How do you get a protein to grip a surface where greasy side chains sit right beside charged and polar ones? That was the problem posed by this site, a patch of strands and loops on the C-terminal cupin domain of a type II phosphomannose isomerase from Pseudomonadota. Covering the hydrocarbon tends to strip water from its polar neighbours, and those then need new partners.

Here was the target: MANTYKRGDKDNRPWGTWEVLDAGDNFCVKRICVTPGNILSLQSHNFRSEHWIIVKGEAVVTLGEEKIVKKADESVYIPVKTKHRIQNDTKENMEFIEIQTGDNLDENDIIRYEDVYGRTK

And here was the starting binder, a nanobody of 115 residues: QVQLQESGGGLVQAGGSLRLSCAVSGITVDDIAMYWYRQAPGKQRELVAIIAIGGNTEYADSAKGRFTISRDNTKNTVYLQMDNLKPEDTAVYYCNAFRRGVNYWGQGTQVTVSS

All structures and changes in binding came from computer prediction, with nothing measured at the bench. I'll number residues sequentially along each chain, not by an antibody scheme, and call the best design at each moment the parent.

Let's begin in the binder's CDR1. Introduced into the parent, Y35T produced a predicted loss in binding. Tyr35 had rested against the target's Lys67 and hydrogen-bonded to its Gln87, and with threonine the binder could no longer be placed reliably. Threonine has a hydroxyl too, but was probably too short to do the same work.

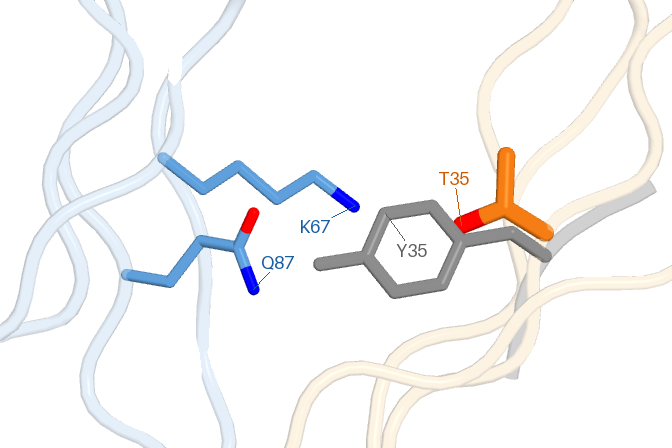
The Y35T substitution beside target Lys67 and Gln87, with the old side chain gray, the new one orange and target residues blue. In every panel, a dashed line is a polar contact in that particular model; the text goes by what most predictions agree on, which may be fewer bonds.

Y35K, when compared with the parent, gave far looser predicted binding. No dependable arrangement of the complex emerged. Lysine has more reach, but it gave up the ring and presumably brought a positive charge up against the target's Lys67.

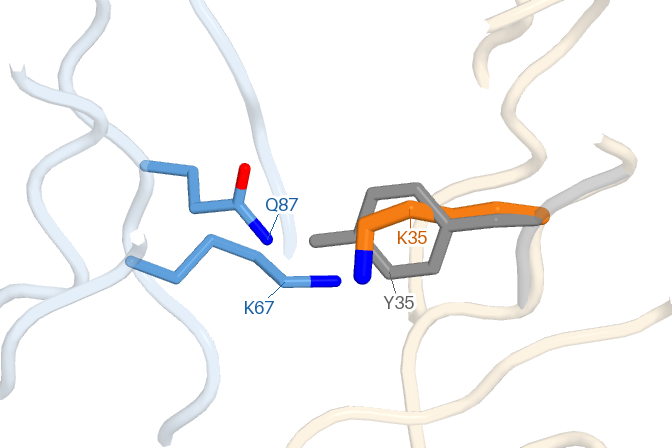
Y35K laid onto the parent's pose, with target Lys67 and Gln87.

Over in CDR3, the R100S variant kept about the same predicted affinity. Arg100 had only grazed the target's Val69, and serine did likewise, so the long charged side chain seemed to contribute little. A tie like this left the parent in place.

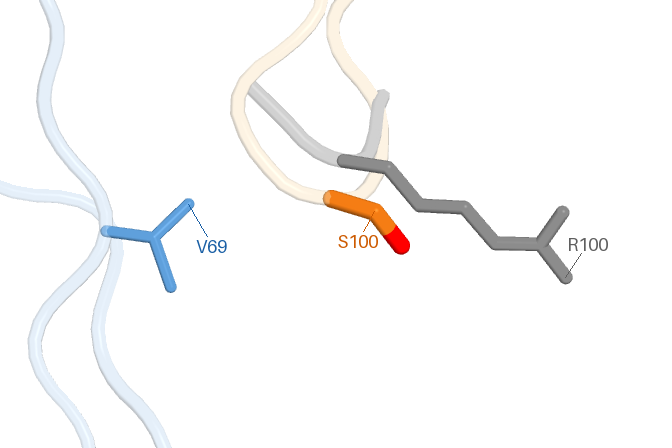
R100S shown with target Val69.

Basically, Y59F in CDR2 pushed computed binding nowhere. Tyr59 had brushed the target's Glu114, and phenylalanine brushed both that residue and the adjacent Tyr113. This hydroxyl was apparently dispensable.

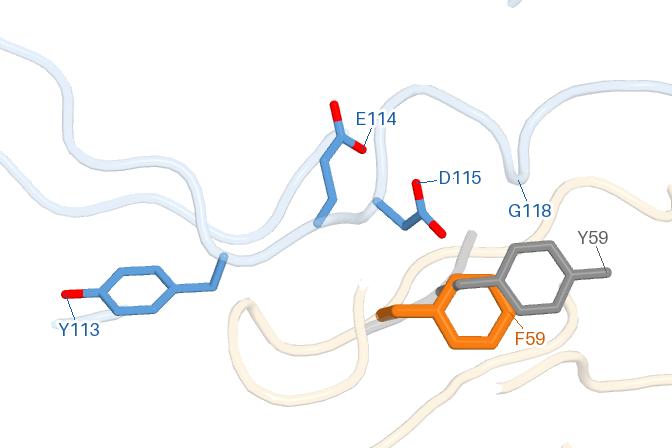
Y59F near target Tyr113, Glu114, Asp115 and Gly118.

Carrying F98D, the binder formed a modelled interaction far weaker than the parent's. Phe98, in CDR3, had lain across the target's Val60, Lys67 and Val69, while the aspartate variant had no trustworthy position on the target. Valines and the stem of a lysine make a hydrocarbon surface, likely a costly place to bury a carboxylate, even with a positive charge nearby.

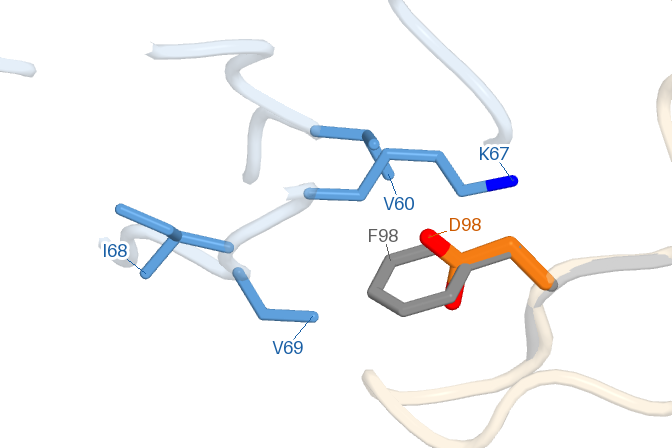
F98D superimposed on the parent's pose, with target Val60, Lys67, Ile68 and Val69.

Think of I50N as a large downgrade to predicted binding. Ile50, in CDR2, had nestled against the target's Ile39, and with asparagine the docking became uncertain. The side chains are similar in size, so I'd suspect the polar amide, a poor partner for an isoleucine.

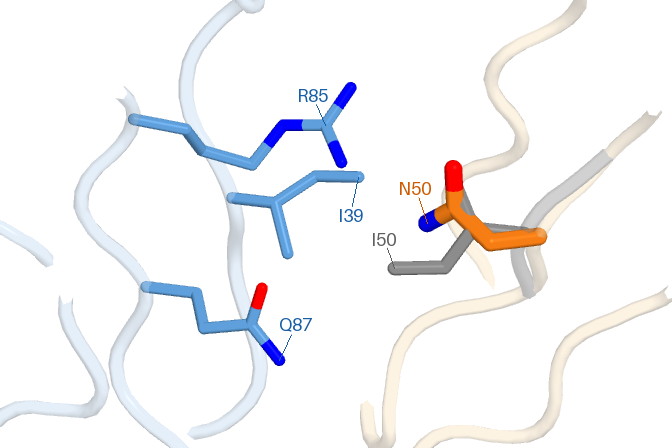
I50N laid onto the parent's pose, with target Ile39, Arg85 and Gln87.

Introduced into the parent, Y35F produced a large loss in computed binding. Only the hydroxyl was removed, yet the complex lost its well-defined geometry. That suggested a ring against the target's Lys67 was insufficient without the hydrogen bond to Gln87. The contacts didn't explain why threonine had cost less.

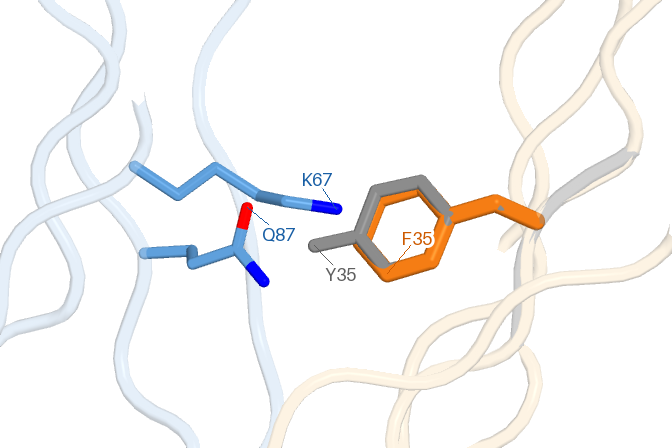
Y35F placed on the parent's pose, beside target Lys67 and Gln87.

F98L, set against the parent, gave much looser modelled binding. Leucine kept the position hydrophobic, but the binder's placement was again doubtful. Perhaps a smaller, branched side chain couldn't span the target's Val60, Lys67 and Val69 as the flat ring had.

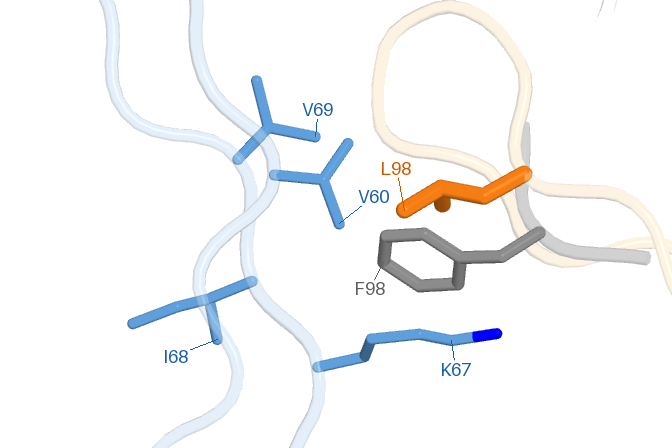
F98L with target Val60, Lys67, Ile68 and Val69.

The R100E variant roughly held its predicted affinity. Arginine's glancing touch on the target's Val69 disappeared, and glutamate found no lasting partner. When even reversing a charge makes so little difference, you can reasonably infer that the side chain lies outside the working interface.

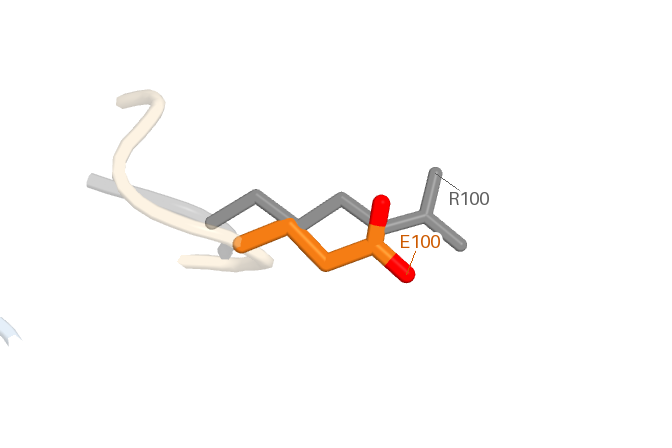
R100E, with no target residue close enough to be drawn.

Basically, F98M pushed predicted binding sharply downward. Methionine is greasy and flexible, yet it yielded no convincing fit where phenylalanine had covered the target's valines and Lys67. Taken with aspartate and leucine, this pointed to a need for the broad aromatic face itself.

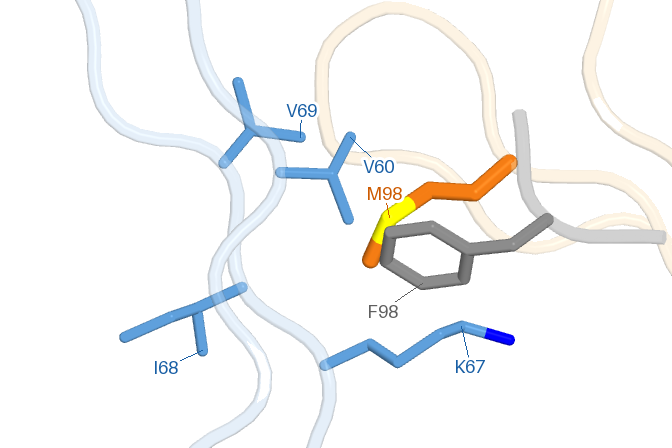
F98M alongside target Val60, Lys67, Ile68 and Val69.

Carrying N96W, the binder was expected to interact far more weakly than the parent. Asn96, in CDR3, had hydrogen-bonded to the target's Lys67, and the tryptophan variant couldn't be positioned with confidence. Tryptophan lacks the side-chain oxygen to accept that bond, and its bulk may also have crowded the site.

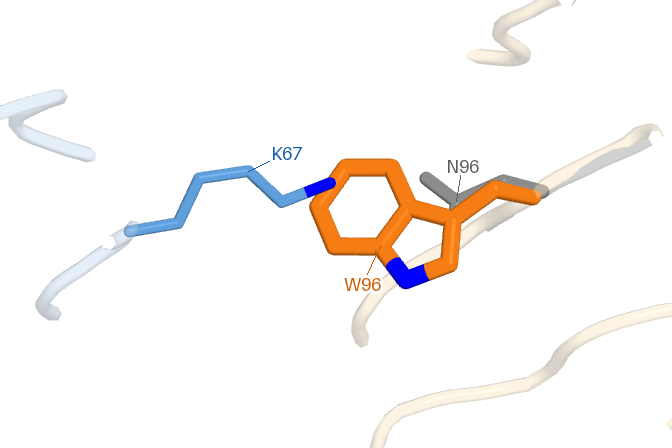
N96W laid onto the parent's pose, with target Lys67.

Think of I50V as a predicted downgrade, though a milder one than I50N. The binding mode was unresolved here too. Valine preserved the hydrocarbon character but, being one carbon smaller, probably reached the target's Ile39 less well. The parent was still the starting design.

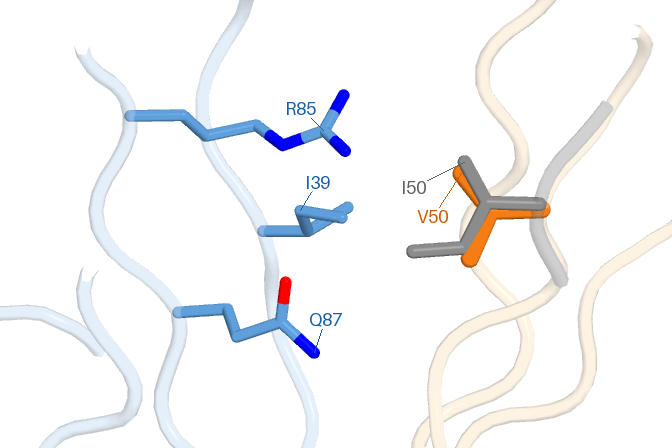
I50V with target Ile39, Arg85 and Gln87.

Introduced into the parent, N56G produced a predicted gain in binding, and this variant became the new parent. Asn56, in CDR2, had hydrogen-bonded to the target's Asn38, whereas glycine merely skimmed its Ile39. So why would giving up a hydrogen bond help? The binder shifted on the target, and its Glu58 was no longer close to the like charge of the target's Glu114. Glycine may have let the loop settle more comfortably, with less repulsion as one possible benefit.

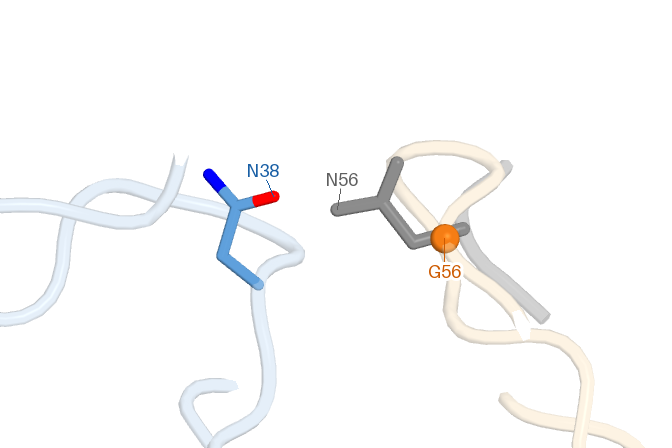
N56G shown with target Asn38.

Y59A, when compared with that new parent, gave tighter predicted binding and was carried forward with N56G. Locally, little changed: tyrosine had just reached the target's Glu114, and alanine made only faint contact with Tyr113 and Glu114. But the binder moved again, and its Ile50 now pressed against the target's Arg85 as well. Since phenylalanine had been neutral here, albeit in the earlier parent, my reading is that removing the ring made room for a better fit.

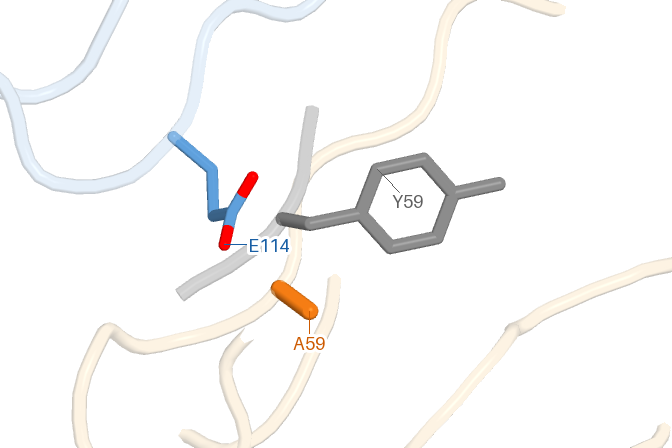
Y59A beside target Glu114.

The N103E variant lost predicted affinity and was not kept. Asn103, in CDR3, had hydrogen-bonded to the target's Lys67, and glutamate turned that into a salt bridge. On paper that looks attractive, so the contacts alone didn't account for the loss. Possibly the bridge failed to repay the cost of pulling water off the carboxylate.

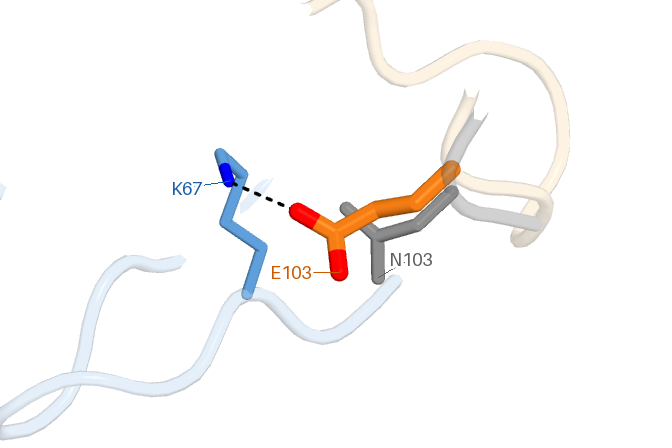
N103E with target Lys67.

Basically, G54A pushed modelled binding upward, and it was retained. Gly54, in CDR2, had made a backbone-to-backbone hydrogen bond with the target's Gly37. Alanine preserved that bond and also packed against the same residue. A target glycine leaves its backbone exposed, and a methyl group was plausibly a good size to cover it.

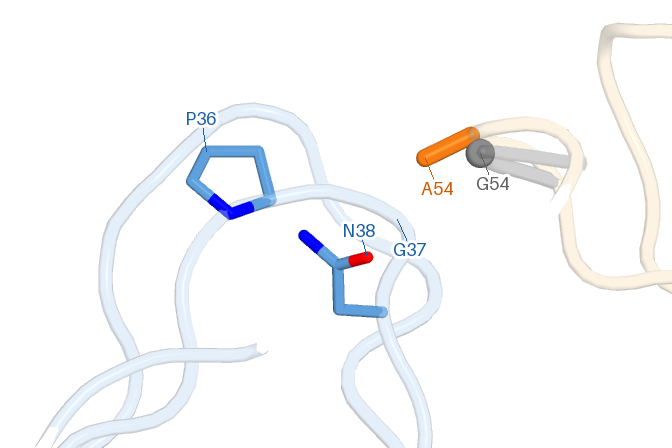
G54A near target Pro36, Gly37 and Asn38.

That made N56G+Y59A+G54A the best design overall, with a confidently modelled interface and predicted binding far better than at the start. Its sequence was: QVQLQESGGGLVQAGGSLRLSCAVSGITVDDIAMYWYRQAPGKQRELVAIIAIAGGTEAADSAKGRFTISRDNTKNTVYLQMDNLKPEDTAVYYCNAFRRGVNYWGQGTQVTVSS

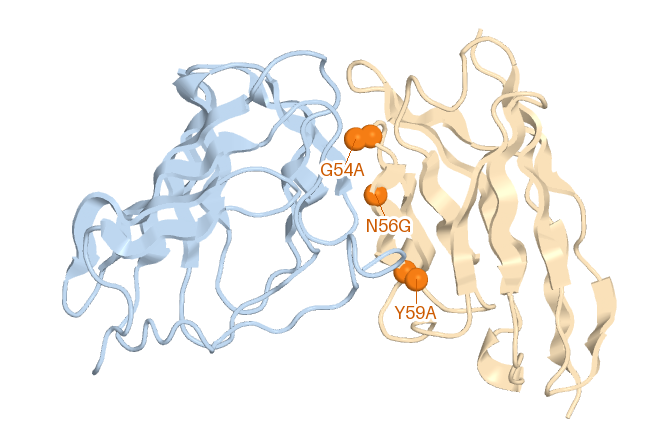
The whole final complex, with the target pale blue, the binder pale orange and the side chains changed by N56G+Y59A+G54A as orange spheres.

So what did this target want from a binder? Around the target's Lys67, the predictions favored aromatic rings and neutral hydrogen-bond partners. That meant the binder's Phe98 over the valine patch, Tyr35 with its hydroxyl reaching target Gln87, and Asn96 and Asn103 on the lysine itself. Against the target's Ile39, they favored a full isoleucine at binder position 50. In the final model, the binder's Tyr37 also hydrogen-bonded to target Lys67, Glu58 formed a salt bridge with target Arg85, and Asp61 met target Tyr113, though none of these was varied. Glu58 was also back near target Glu114, so escaping that charge was evidently not essential.

Elsewhere in CDR2, the predictions favored small residues: alanine at 54, glycine at 56 and alanine at 59. Binder position 100 tolerated positive, neutral and negative side chains alike. What they argued against was replacing the aromatics at 35 or 98, even conservatively, shortening Ile50 or making it polar, putting a bulky ring at 96, or adding a charge at 103 just because the target offered a lysine.